Substitutions in a minibinder against ThiS

Target, the thiamine biosynthesis protein ThiS from Thermodesulfobacteriota (possibly one domain of it): MVIVNFRLSEIGRVVISLNDPEKWETLVQRCAARSAIELGTILAVRRGRLLQGDDLVADGDEIEVFPALSGG

Starting binder, 76 residues: EEFERVDINGGNAYRTKRYLFIFARERKKDREKVYLIVFNGENIEELLEPVPVDPSKEEILRFMREALREVEEAEQ

This is the structural model for those sequences.
């Protein structure tokens, strides 16, 4: 299973099982749709590295998601 | 420069060799808070420190330098 921790957010912890690896941008959109909460700008961290939208996520991954301070 | 900007989704994120620095915005009721979060290499440990809500680019660098000093001292 994949664990997605939406930090500083009412969404909280989301657990998802994947049959096959999936792009981060697709997975996060599914999480947002389930919550009825609009995410805005986010940054996602896996093992101390930022994820990009086309990075693959697979079972065993744990991802920390933060509402980003934009404008850099 | 000692901090490299990581330009993903337009967010304020920076890294050094060992650390990832993220500025996150939390909205509660009528309040908005900004936190500097520091990740230590491949560990999932993080340090969460509140900062001013609308930091300038110069302030961002200053807070990261202060946080870097603190995390390096803690690892001493």
């Amino acid at each position: 299973m994949v664990i997605v921790n939406f930090r500083l957010s009412e969404i909280g912890r989301v657990v998802i099982s994947l049959n096959d690896p999936e792009k981060w941008e697709t997975l996060v959109q599914r999480c947002a749709a389930r919550s009825a909460i609009e995410l805005g700008t986010i940054l996602a961290v896996r093992r101390g590295r930022l994820l990009q939208g086309d990075d693959l996520v697979a079972d065993g991954d744990e991802i920390e998601v933060f509402p980003a301070l934009s404008g850099g | 420069e000692e901090f490299e900007r990581v330009d993903i989704n337009g967010g304020n994120a920076y890294r050094t060799k060992r650390y990832l620095f993220i500025f996150a915005r939390e909205r509660k009721k009528d309040r908005e808070k900004v936190y500097l979060i520091v990740f230590n290499g491949e560990n999932i440990e993080e340090l969460l420190e509140p900062v001013p809500v609308d930091p300038s680019k110069e302030e961002i660098l200053r807070f990261m330098r202060e946080a870097l000093r603190e995390v390096e001292e803690a690892e001493q």

The site centred on a hydrophobic patch formed by target strand residues L43, V45 and F66, bordered by loop residues L8 and L50. The binder covered it with L20, I22 and A24 from its second strand, I37 and F39 from its third, and loop residues V6 and I8. The target's C-terminal tail, P67 to G72, ran alongside the binder and was held by main-chain hydrogen bonds to binder G10, N12, F23 and R25.

All structures and binding changes here were computed, and none was measured. Each step was made on the reference, meaning the best design up to that point, and compared with it.

Step 1. N12->Y replaced a first-strand asparagine that paired its main chain with target L69 and also hydrogen-bonded to the backbone of L69 and S70. In this model, the substitution appeared to leave the binder no better or worse at binding, and the starting design remained the reference. Tyrosine kept the pairing and lay against target L69 and S70, while binder I8 lost target L43 and binder N9 lost its bond to target I42. The added packing may have roughly offset the losses.

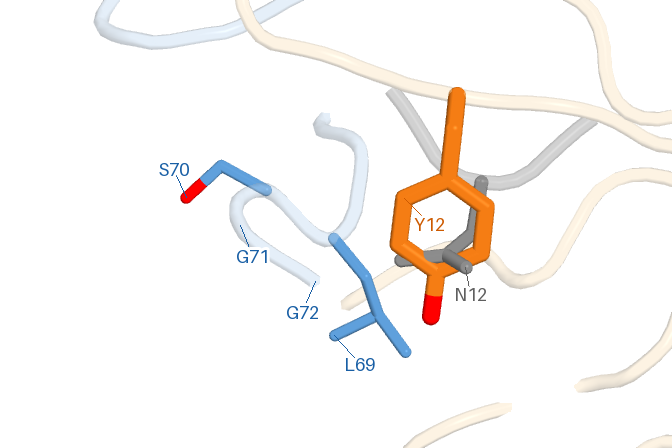
N12->Y beside target L69, S70, G71 and G72, with the old side chain in gray, the new one in orange and target residues in blue. These views use one predicted model apiece and draw its polar contacts as dashes; the text counts only contacts that most of the models share.

Step 2. R25->P/E26->A/I37->F/E46->V spanned three strands. Binder R25 had paired with the backbone of target P67 and leaned on L69, while binder E26 met target L8, binder I37 met target F66, and binder E46 had no lasting partner. According to the prediction, the variant bound worse than the reference, and it was dropped. Binder F37 reached target L8, but A26 only grazed that leucine, and main-chain pairing with target P67, L69 and G71 was reduced. Proline has no amide hydrogen to donate and may have loosened the tail, although this step did not isolate it.

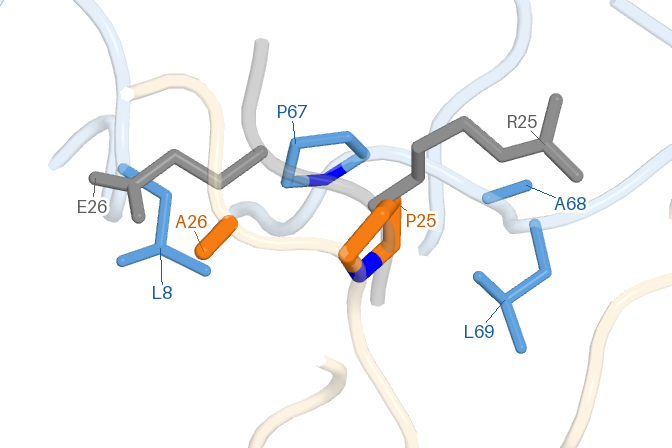
R25->P/E26->A with target L8, P67, A68 and L69.

Step 3. E46->V was made alone, at the fourth-strand position where glutamate had no regular contact with the target. With this substitution, predicted affinity fell, so the reference was unchanged. Valine found no partner either. Elsewhere, binder I8 left target L43, and hydrogen bonds to target I42 and S70 disappeared. Nothing at position 46 itself explained the decline.

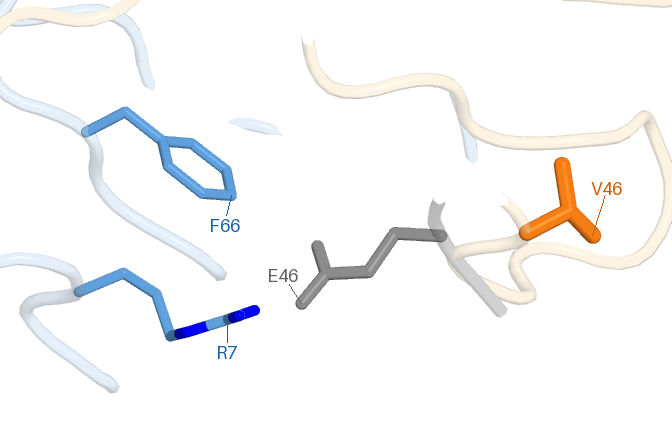
E46->V with target R7 and F66.

Step 4. I60->M changed a residue in the binder's helix that had made no consistent contact with the target. When it was applied, binding was expected to strengthen, and the variant became the reference. Methionine just reached target L69, while binder N12 lost its hydrogen bond to target S70. The longer, flexible side chain may have helped enclose the tail leucine, though so light a contact was thin evidence.

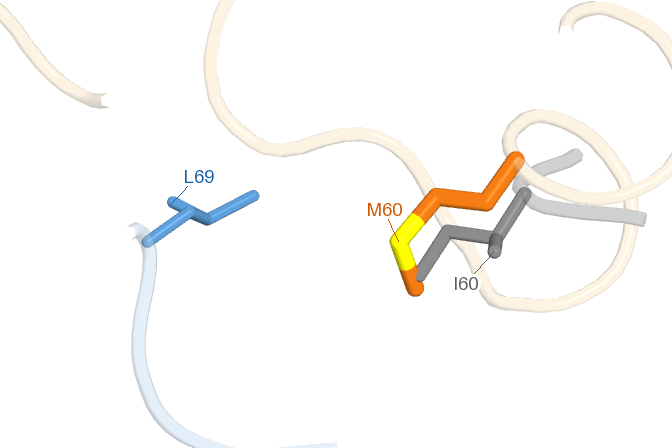
I60->M with target L69.

Step 5. G11->A added a methyl group to a binder loop glycine that had brushed target T41, L43, A68, L69 and S70. In this model, the substitution appeared to leave the binder worse at binding, and it was set aside. Alanine rested on target L43, and binder R27 and K28 engaged target L8. However, binder I8 lost target Q52, binder N9 lost its bond to target I42, and binder R25 came off target L69. Fitting the methyl group may have shifted this design at a net cost.

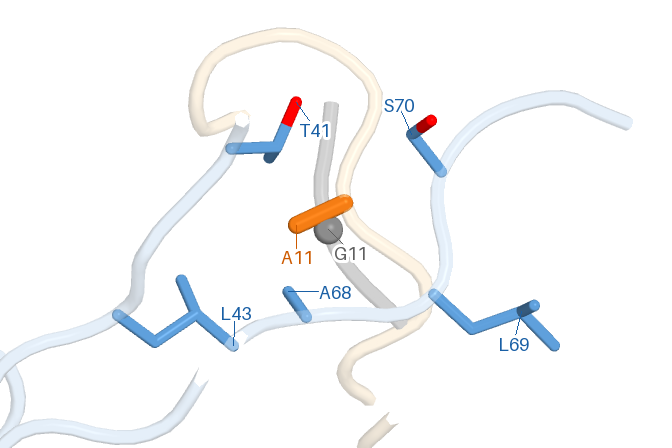
G11->A with target T41, L43, A68, L69 and S70.

Step 6. R25->S shortened the second-strand residue that paired with target P67 and lay against L69. According to the prediction, the variant bound about as well as the reference, which stayed in place. Serine preserved both interactions, although binder R5 lost its bond to target G71 and binder I22 lost target L43. Together with the proline variant, this suggested that position 25 mattered more for its backbone than for its length or charge.

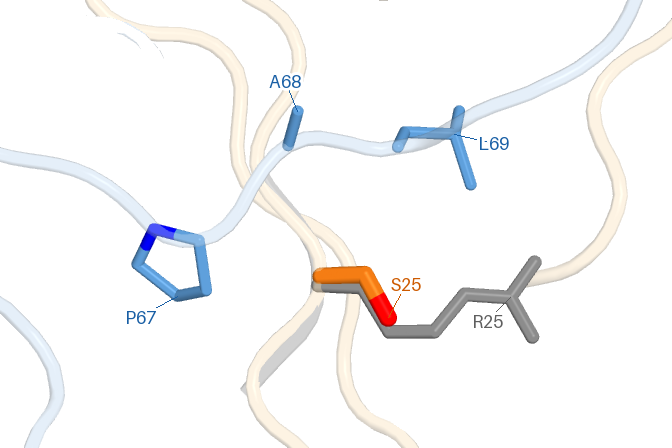
R25->S with target P67, A68 and L69.

Step 7. R5->Y/I22->T/E26->D/G41->L altered two loops and the second strand. Binder R5 had hydrogen-bonded to the backbone of target G71, binder I22 and E26 had contacted target L43 and L8 respectively, and binder G41 had skimmed target R47 and G48. With these substitutions, predicted affinity fell sharply, and none was kept. The variant could not be placed reliably on the target, so its contacts were unknown. A polar threonine in the hydrophobic centre was one plausible cause, inseparable from the other changes.

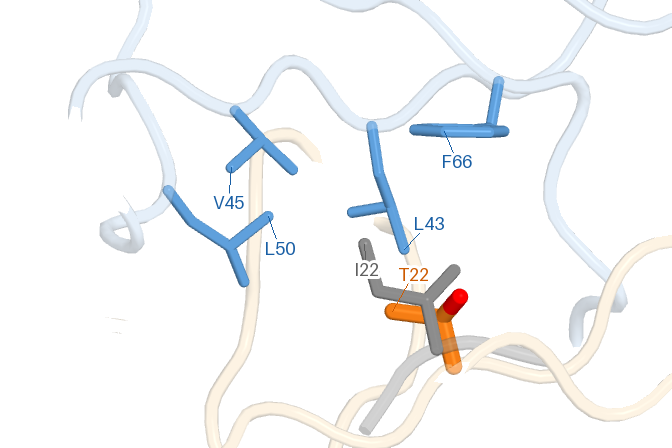
I22->T, with the variant laid onto the earlier design's pose, beside target L43, V45, L50 and F66.

Step 8. A24->I enlarged a second-strand alanine that sat against target F66. When it was applied, binding was expected to weaken, and alanine was retained. Isoleucine still met target F66 but gained no other partner, while binder I22 lost target L43 and binder Y35 lost target L8. The branched side chain probably propped the surfaces apart where a methyl group had let them close.

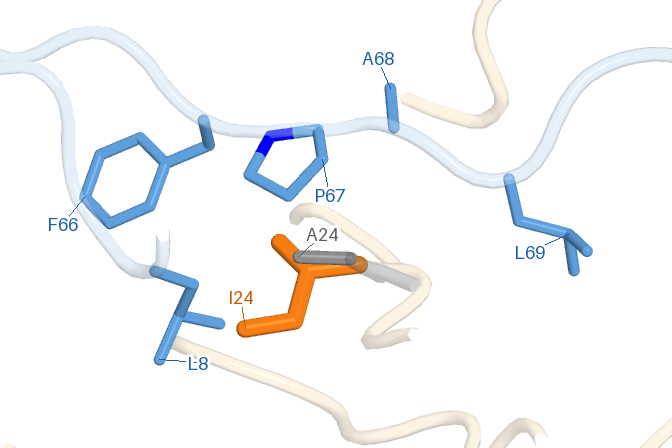
A24->I with target L8, F66, P67, A68 and L69.

Step 9. G11->A/G41->R/I44->G/E46->K combined two loop changes with two in the fourth strand. Binder G11 had lightly touched target T41, L43 and the tail, binder G41 had grazed target R47 and G48, and binder I44 and E46 had no lasting contacts. In this model, the set appeared to leave the binder better at binding, and all four entered the reference. Binder A11 met target L43, and binder K46 formed a salt bridge with target E64, though close to the positive target R7. Binder R41 lay along target R49 and hydrogen-bonded to it through its own backbone, despite their like charges. Binder A13, I22 and F39 also gained contacts with target L43, F66 and G48 respectively. Since G11->A alone had been unfavorable, the gain probably depended on the other substitutions.

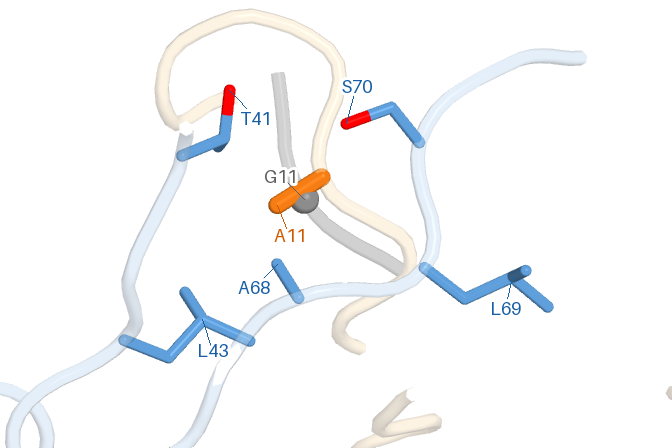
G11->A with target T41, L43, A68, L69 and S70.

Step 10. R41->F put an aromatic ring in place of the loop arginine that lay along target R49 and bonded to it. According to the prediction, the variant bound far worse than the reference, and it was discarded. Phenylalanine still touched target R49, but the hydrogen bond was gone. Binder L20 also lost target V45 and R49, and binder A13 lost target L43. The rigid ring may have displaced the loop and nearby sheet, outweighing any relief of charge repulsion.

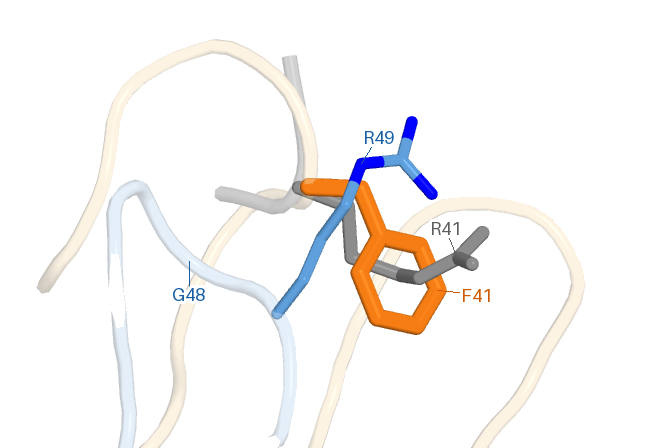
R41->F with target G48 and R49.

Step 11. V6->I lengthened a binder loop residue that rested on target L50. With this substitution, predicted affinity rose, and the variant became the reference. Isoleucine contacted the same leucine, and no other contact changed. Its extra carbon probably filled the space beside target L50 more completely while preserving valine's beta-branched shape.

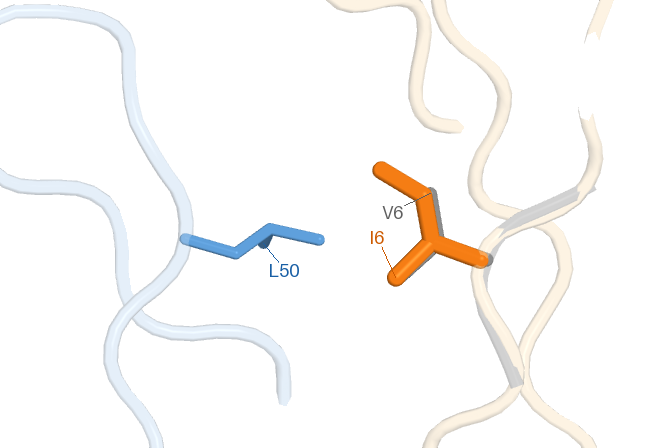
V6->I with target L50.

Step 12. K57->A trimmed a helix lysine that had touched the target's terminal G72. When it was applied, binding was expected to persist essentially unchanged, and the reference kept lysine. Alanine no longer reached the target, which suggested that this contact at the tip of the tail contributed little.

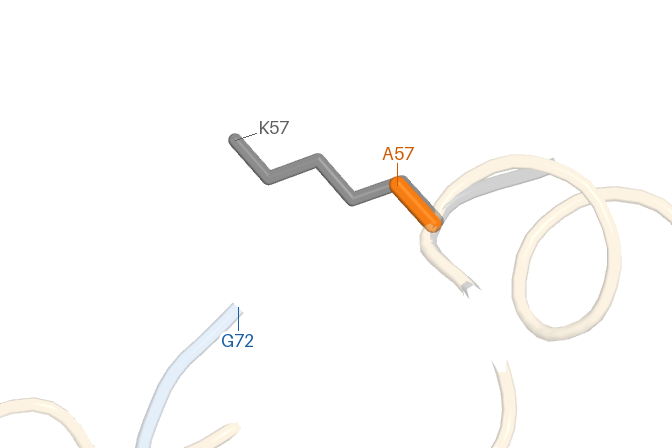
K57->A with target G72.

Step 13. R41->G restored the original loop glycine, removing the arginine that engaged target R49. In this model, the reversal appeared to leave the binder worse at binding, so arginine stayed. Glycine only skimmed target R47 and G48, without the hydrogen bond. Binder R15 now sat near the like-charged target R49, and binder R25 came off target L69. This isolated a benefit of arginine in this background, probably because its long, flexible side chain could lie against target R49 while the loop backbone bonded to it. Neither glycine nor phenylalanine had managed both.

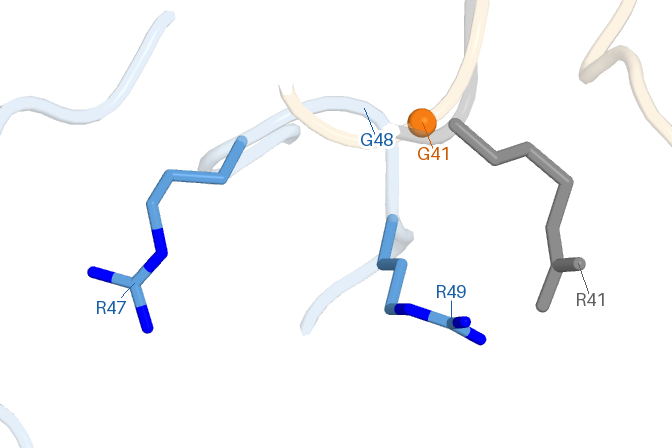
R41->G with target R47, G48 and R49.

Step 14. A13->M extended a first-strand alanine that contacted target L43. According to the prediction, the variant bound worse than the reference, and it was not adopted. Methionine spanned target L43 and L50, and binder R27 and K28 engaged target L8. Yet binder I8 lost target L43, and binder R5 lost its hydrogen bonds to target G71 and G72. Methionine may have competed with binder I8 for space and disturbed the loop holding the tail.

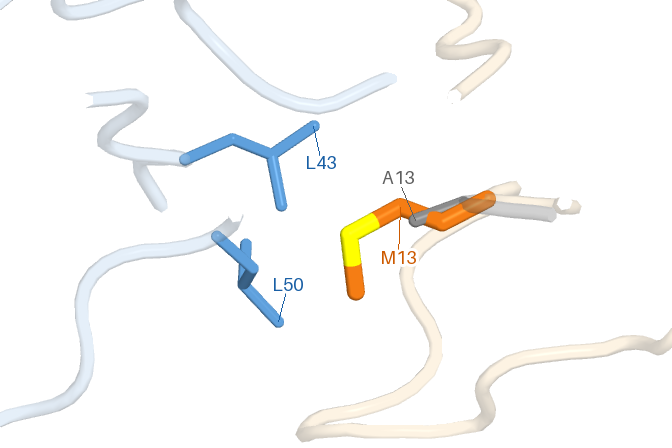
A13->M with target L43 and L50.

Step 15. L20->Y/Y35->R/P55->A/K57->L changed two strand residues, a loop proline and a helix lysine. Binder L20 had covered target V45, R49 and L50, while binder Y35, P55 and K57 had met target L8, L69 and G72 respectively. With these substitutions, computed affinity fell steeply, and the reference stood. Binder Y20 kept only target L50, binder R35 still met target L8, and binder A55 and L57 had no lasting contacts. Binder R5 and N12 also lost hydrogen bonds to the tail. Poorer coverage of target V45 and L69 was a likely cause, but no single substitution could be blamed.

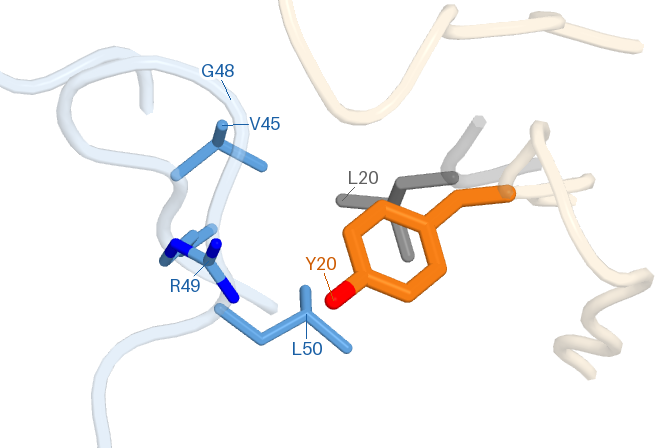
L20->Y with target V45, G48, R49 and L50.

Step 16. I8->M/A11->T/F39->I/N40->S altered the N-terminal loop and third strand. Binder I8 had contacted target L43 and L50, and binder A11 had shared L43. Binder F39 had covered target V45, G48 and F66, while binder N40 had grazed target R47 and G48. When the set was applied, binding was expected to weaken, and it was rejected. Binder M8 added target Q52 and binder T11 added target A68, but binder I39 lost target G48, which binder S40 only brushed. Binder R5 also lost its bonds to the tail, and binder A13 left target L43. Crowding in the loop or loss of the aromatic ring could each have contributed.

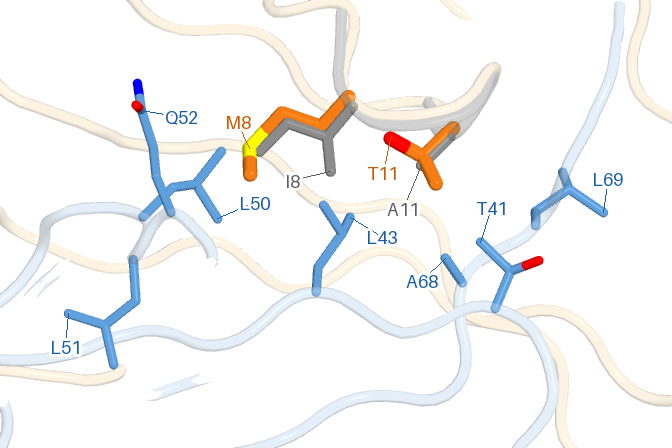
I8->M/A11->T with target T41, L43, L50, L51, Q52, A68 and L69.

The best design was the reference from step 11, carrying V6->I/G11->A/G41->R/I44->G/E46->K/I60->M. It was predicted to bind far better than the start, and its interface was modelled with confidence.

Final binder: EEFERIDINGANAYRTKRYLFIFARERKKDREKVYLIVFNRENGEKLLEPVPVDPSKEEMLRFMREALREVEEAEQ

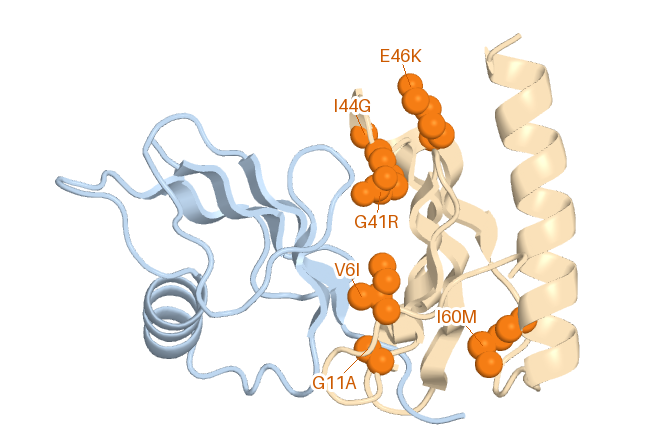
The final complex, with the target in pale blue, the binder in pale orange and side chains that differ from the start as orange spheres.

Against this target, the predictions favored close hydrophobic coverage of L43, V45, L50 and F66. The binder supplied it with aliphatic side chains at 6, 8, 20, 22 and 37, an aromatic ring at 39, and small alanines at 13 and 24. Isoleucine was preferred to valine at 6. Binder E26 and Y35 flanked the patch at target L8.

They also favored holding the target's tail by its backbone, through main-chain pairing at binder 10, 12, 23 and 25 and hydrogen bonds from binder R5. Target L69 was surrounded by binder F23, V34 and P55, with methionine preferred to isoleucine nearby at 60. Side-chain identity seemed to matter less at 12, 25 and 57, which tolerated tyrosine, serine and alanine respectively.

At the charged rim, the predictions favored arginine at binder 41, even beside target R49. The final model showed a salt bridge from binder E45 to target R7, whereas the bridge from binder K46 to target E64 was not among its main contacts, leaving that lysine's own value uncertain. The changes to avoid were added bulk at binder 13 or 24, phenylalanine or glycine at 41, valine at 46, and alanine at 11 on its own. Proline at 25, threonine at 22 and tyrosine at 20 were also suspect, though each was seen only alongside other substitutions.